Fitting a minibinder to a CheX-like protein

A surface that mixes oily side chains, acidic groups and exposed backbone poses a chemical problem: a binder has to cover the oily parts without leaving the polar ones short of partners. Our site, on a chemotaxis phosphatase CheX-like domain-containing protein from Phycisphaerales, has all three. Every structure here is computed rather than measured, as is every gain, loss or tie in binding.

The target sequence is: MQLEHTQSMNDVFCRVMESLAFYFVDPIDPHTIDIQRDMAVPYRKVSMRFEGPHVGNVILYLPQSAFSTIWANMLGVDEADPQSQEQQNDAICEILNVICGQLLTEIWGTDPVFDLCIPDMQDIDSANLSDVLTHPSTCSFNSDDGLILLEMIVDQTS

The starting 70-residue minibinder is: FSRAFLRALLPLLKRAVKEGWTREEFDREVEKLLEEWGLPGYRVIIHVKPGASPPPPYFLYSHEIVPKQQ

Structure prediction before any mutation:
């Protein structure tokens, strides 16, 4: 049962995106998503590893167009102002760092100490995301730039 | 607070950054916006953090809408 983590993921993501980037998202049922209809724009996968008493990844699947919007809003500048991919990536790293930190705190409390690694980022083809949509750990959201997916994977320890 | 107010606030913040408003100019314009939206008992606090690259040297880190204290 992933309902408790899903609630925390929805709440943290929506709150942080609004607070840091004036970026408004709404949770949706991932079972209503048709990838070819709803995710037909360029996407990037941003994956942040956390390490500590629990180890895993928080993974964001974000329309590429959202990067410029988030950057501009976080800096208070015009979206049309000149920006580099490095600047856009820095903004996403900052916001994902906050998301991951708050999520780990909501799930495991304030006592555990976690190290958050620099995110890995890559362009992806959304057609390959059907398996992600079926994972119980995946949350999905509407945004002005299209659908956003957020996934949390906790590694099993032996 | 409502998303509609925040959507109205964002262009004001961007204008303040672009035009280099003083704190007093910003506070005055935000007060007008709050009154238009029926929130005259509130004020907006903007938290600022240095950016990771390059100018301006600050991110708009977050915002708070709080009751006035006098």

The binder's first helix lies across target F22, F24, N73 and G76, while its second strand meets target S19, M74 and L75. Each variant changes the working design, meaning the best binder so far, and its changes are kept only if it does better.

The predicted effect of K14->E + Y61->D is reduced binding. Binder K14 hydrogen-bonds to target N73 and the V77 backbone, while binder Y61 only grazes the surface. The variant has no reliable placement, perhaps because glutamate cannot donate those bonds, or because added acids suit an acidic site poorly.

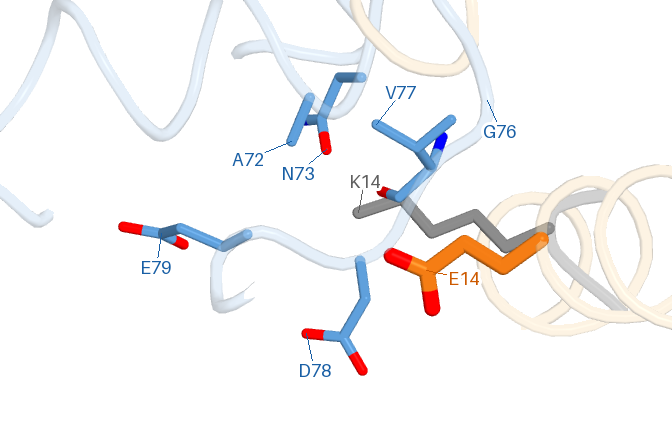
K14->E overlaid on the earlier pose near target N73 and V77, with the old side chain gray, the new one orange and target residues blue. The close-ups each come from a single predicted structure, whose polar contacts are dashed; the text follows the consensus of the predictions, so the two can differ.

For L10->M + P54->T, predicted affinity is down. Binder L10 rests against target F22 and N73, whereas P54 sits in a binder loop without lasting contact. No clear binding arrangement emerges; flexible methionine may fill leucine's space less well.

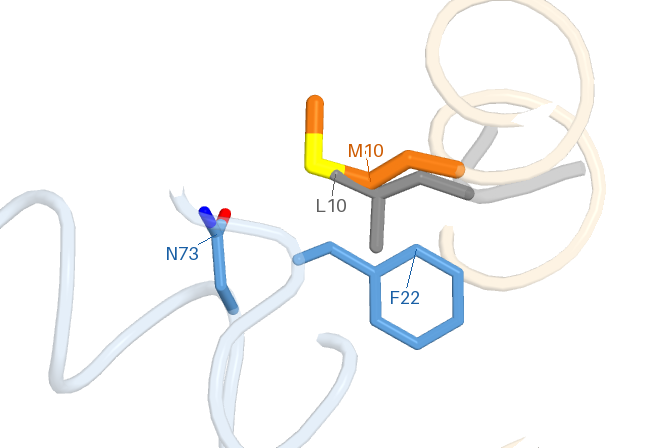
L10->M beside target F22 and N73.

If we introduce V17->L + S62->G, modelled binding holds about steady, so neither change is kept. Leucine covers target G76 as valine does, and glycine, like serine, just brushes target S19. Binder L60 picks up target M74, without evident benefit.

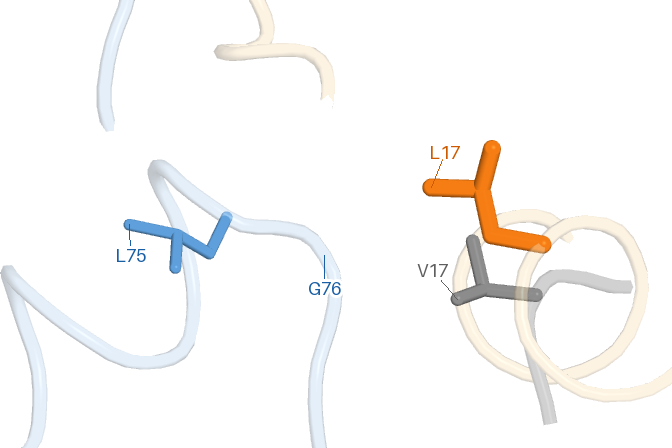
V17->L beside target L75 and G76.

R3->L + F59->H reduces predicted engagement with the target. Binder R3 forms a salt bridge with target D26 and a hydrogen bond to the V25 backbone, neither of which leucine can make. Histidine puts a more polar ring where binder F59 meets target M74, L75 and A91. Either could explain why the variant cannot be placed confidently.

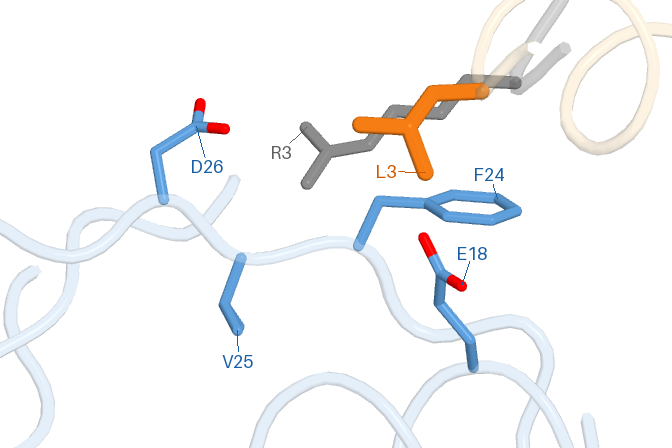
R3->L beside target F24, V25 and D26.

Computed affinity drops with K14->M + A52->K, and the pose is uncertain. Methionine has roughly lysine's reach but lacks the amino group that bonds to target N73 and V77. That loss is a plausible cause, since binder A52 has no stable contact to lose.

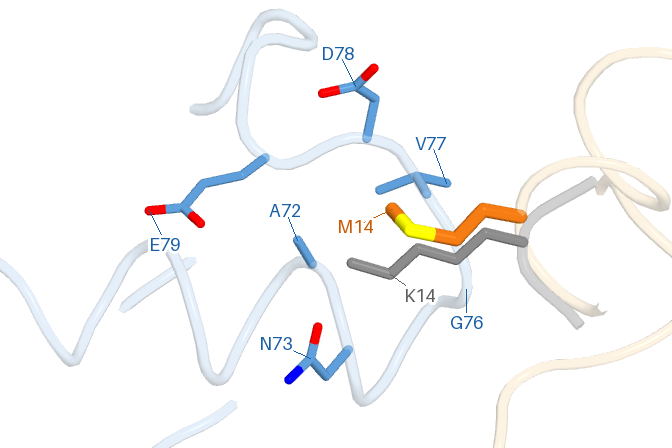
K14->M overlaid on the earlier pose near target N73, G76 and V77.

With L10->K + P54->W, we see looser predicted binding and no dependable pose. Lysine would bring a charge to where binder L10 covers the target's F22 ring, probably at a cost in lost hydration. Tryptophan may also disturb the binder loop.

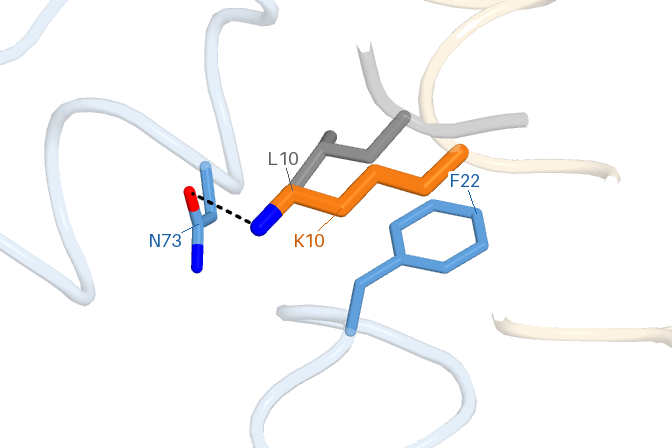
L10->K beside target F22 and N73.

The effect of R7->D + H63->Q is weaker modelled engagement. Binder R7 lies against target F24, and binder H63 touches target F22 and hydrogen-bonds to the S19 backbone. The variant's placement is unresolved, but short aspartate and ringless glutamine may both cover the aromatic patch less well.

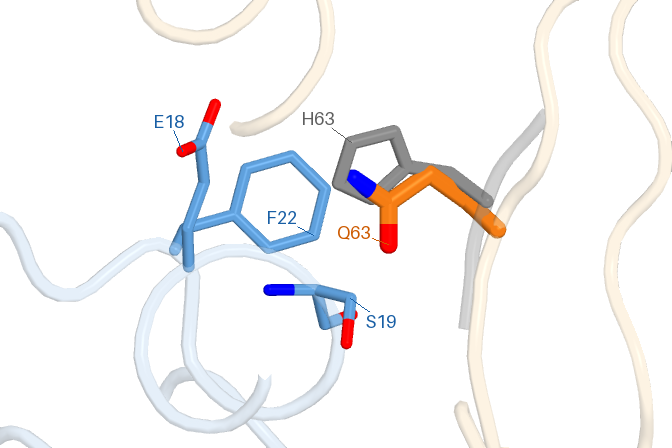
H63->Q beside target E18, S19 and F22.

For A52->G + L60->F, predicted affinity is sharply up, and this becomes the working design. Where leucine touches target L75 and G76, phenylalanine spans target M74, L75, D90, A91 and E94. Binder G52 hydrogen-bonds through its backbone to target D90, and binder Y58 bonds to that same aspartate while settling against target L75 and Q87.

The backbone hydrogen bond to target M74 passes from binder position 60 to Y61, and binder F59 largely withdraws, suggesting that the strand slides by a residue. The larger ring and more flexible loop may cooperate, but their contributions cannot be separated.

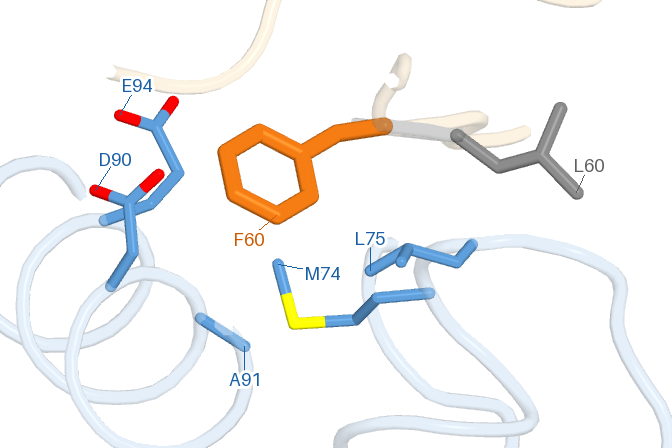
L60->F near target M74, L75, D90, A91 and E94, with the old binder overlaid on the new pose.

If we then introduce G52->Y + F60->R, predicted binding is far looser, with no trustworthy pose. Arginine puts a charge where the ring covers target M74, L75 and A91, and the nearby acids apparently do not compensate. Tyrosine may also prevent the loop shape that reaches target D90.

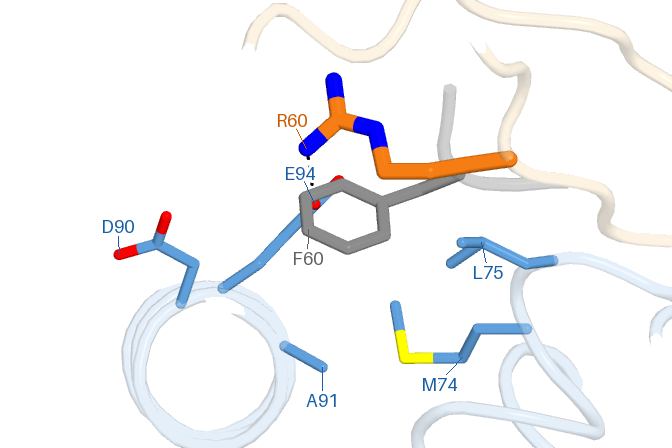
F60->R beside target M74, L75, D90, A91 and E94.

L9->Y + F59->A greatly reduces computed engagement. Tyrosine still meets target F22, and alanine contacts target L75, which binder F59 only skims. However, binder G52 loses target D90, binder Y58 leaves target L75 and Q87, and binder F60 gains a backbone bond to target M74. The strand may be slipping back toward its starting alignment.

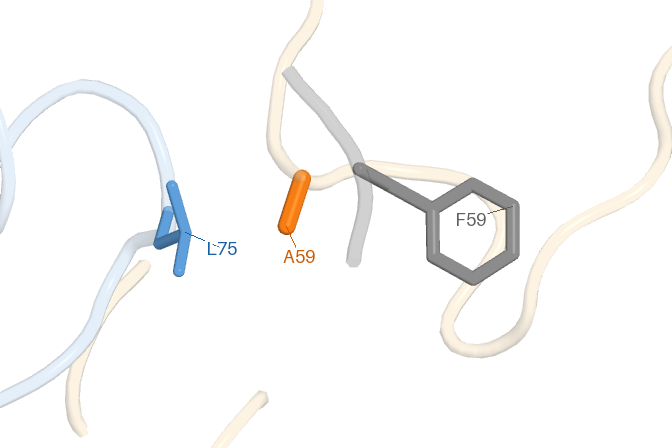
F59->A near target L75, with the old binder overlaid on the new pose.

Predicted affinity falls steeply with P54->A + F59->P. Binder P54 only grazes target E86, and binder F59 is similarly peripheral, yet no convincing pose remains. Proline restricts the backbone and lacks an amide hydrogen, so it could distort the strand beside binder F60.

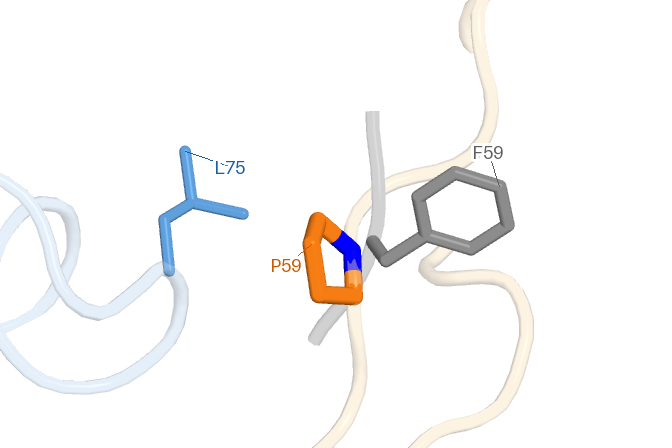
F59->P beside target L75.

With R3->M + P54->K, we see much looser modelled binding. Methionine keeps contact with target F24 but gives up the D26 salt bridge and V25 hydrogen bond. Lysine finds no steady partner, and binder G52 loses its bond to target D90. Polar losses in both regions probably contribute.

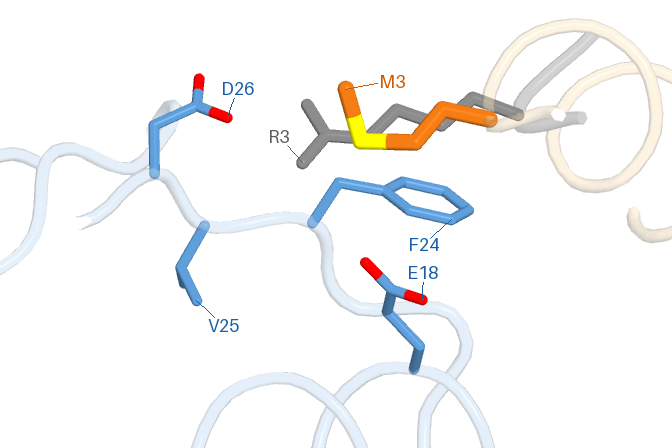
R3->M beside target F24, V25 and D26.

The predicted effect of L10->I + Y61->L is a large loss of engagement, leaving the pose in doubt. Isoleucine branches closer to the backbone than leucine and may fit target F22 and N73 poorly. At binder position 61, leucine could in principle keep the backbone bond to target M74, but removes the ring next to target L75.

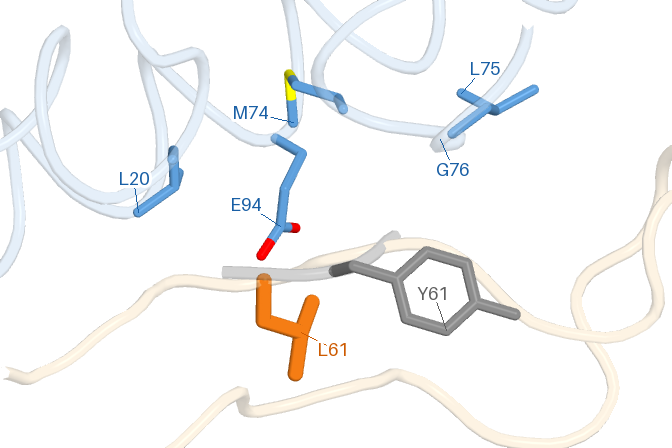
Y61->L overlaid on the earlier pose near target M74 and L75.

For V30->A + P55->E, computed affinity is up, and both changes join the working design. Neither position, one in the binder's second helix and one in its loop, holds a steady target contact before or after. The contacts do not explain this gain.

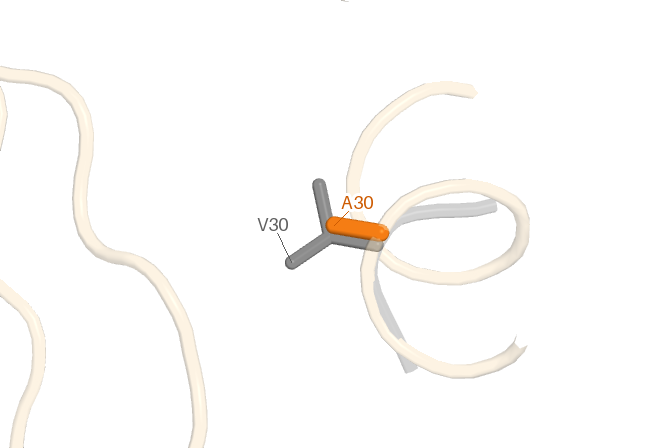
V30->A, with no target residue close enough to draw.

If we introduce L6->Y + H63->N, expected binding is much weaker, with no reliable placement. Binder L6 nestles among target E18, F22 and F24, where tyrosine may be too bulky. Asparagine may not reproduce histidine's side-chain bond to the target S19 backbone or its contact with F22.

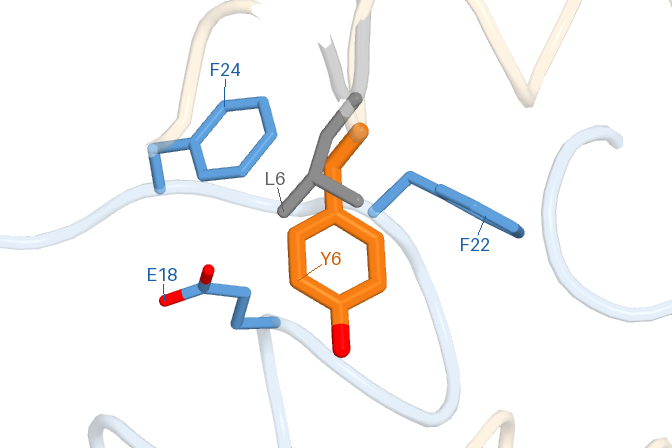
L6->Y beside target E18, F22 and F24.

K49->M + Y61->F lowers predicted engagement. Methionine, on the binder's first strand, loses lysine's salt bridge to target E94. Phenylalanine preserves both the backbone bond to target M74 and the contact with L75. The lost charge pair is the likelier cause, though tyrosine's hydroxyl could matter too.

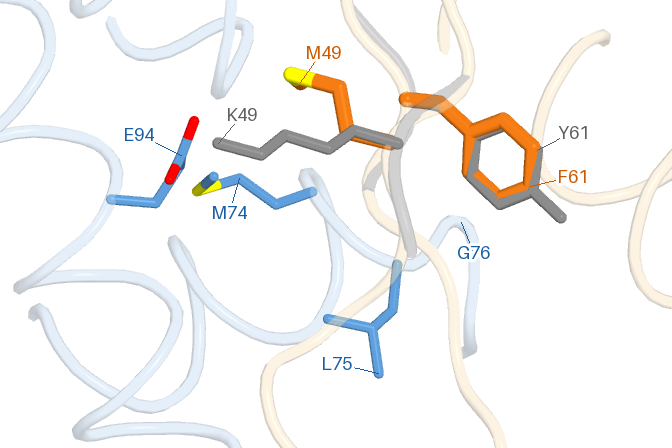
K49->M + Y61->F beside target M74, L75 and E94.

Modelled affinity is far down for R7->L + V17->K. Leucine still touches target F24, while lysine keeps target G76, reaches V77 and hydrogen-bonds to the L75 backbone. These contacts leave the drop unexplained, a reminder that a new hydrogen bond need not be a net gain.

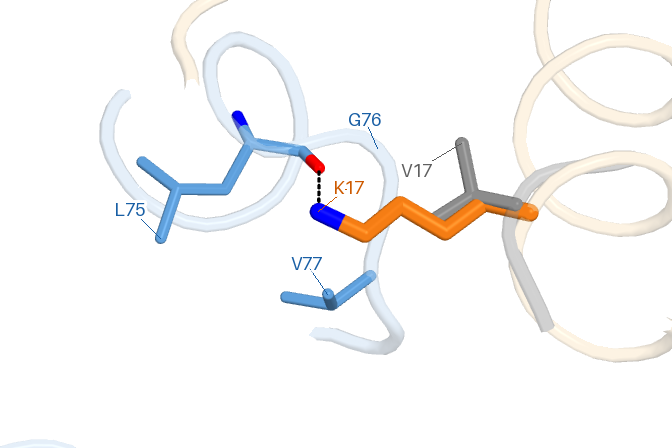
V17->K beside target L75, G76 and V77.

With L13->Y + Y58->F, we see far looser predicted binding. Binder Y13 keeps target F22, adds L75 and G76, and bonds to the M74 backbone. Binder F58, lacking a hydroxyl for target D90, loses steady contact altogether. The pose shifts: binder R3 gains a salt bridge to target E18, and binder P57 and F59 meet target L75. Meanwhile binder F60 leaves target M74 and L75, and binder G52 releases target D90, losses that seem to outweigh the gains.

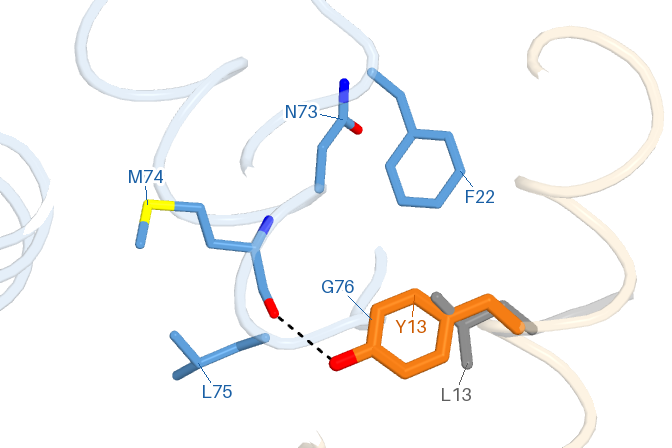
L13->Y beside target F22, M74, L75 and G76.

The best design overall carries V30->A + A52->G + P55->E + L60->F and is predicted to bind far better than the start, with a confidently modelled interface.

Its sequence is: FSRAFLRALLPLLKRAVKEGWTREEFDREAEKLLEEWGLPGYRVIIHVKPGGSPEPPYFFYSHEIVPKQQ

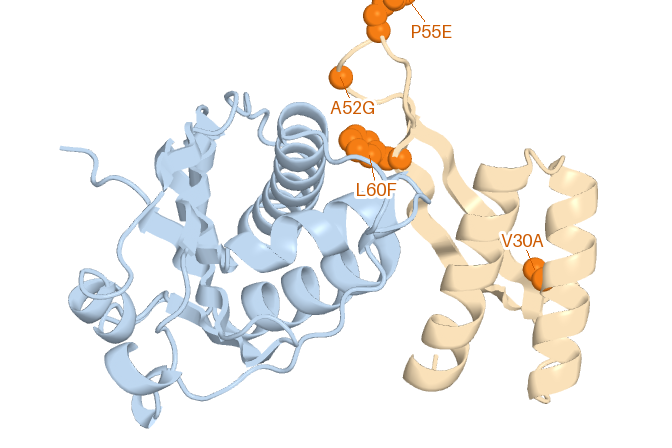
The final complex, with the target pale blue, the binder pale orange and side chains that differ from the start as orange spheres.

The predictions favor a binder helix with leucines at 6, 9, 10 and 13 around target F22, binder R7 against target F24, and a modest hydrophobic residue at 17 over target G76. They also favor positive side chains with specific partners: binder R3 for target D26, binder K14 for target N73 and V77, and binder K49 for target E94.

Along the loop and second strand, the preferred arrangement has binder G52 and Y58 hydrogen-bonding to target D90, binder F60 covering target M74, L75 and A91, and binder Y61 and H63 pairing with the target backbone at M74 and S19. Because changes come in pairs, individual assignments remain inferences. With that caution, the predictions argue against stripping those polar partners, putting charge at binder 10, 17 or 60, swapping the helix leucines for tyrosine, or replacing binder F59 just because it makes little contact.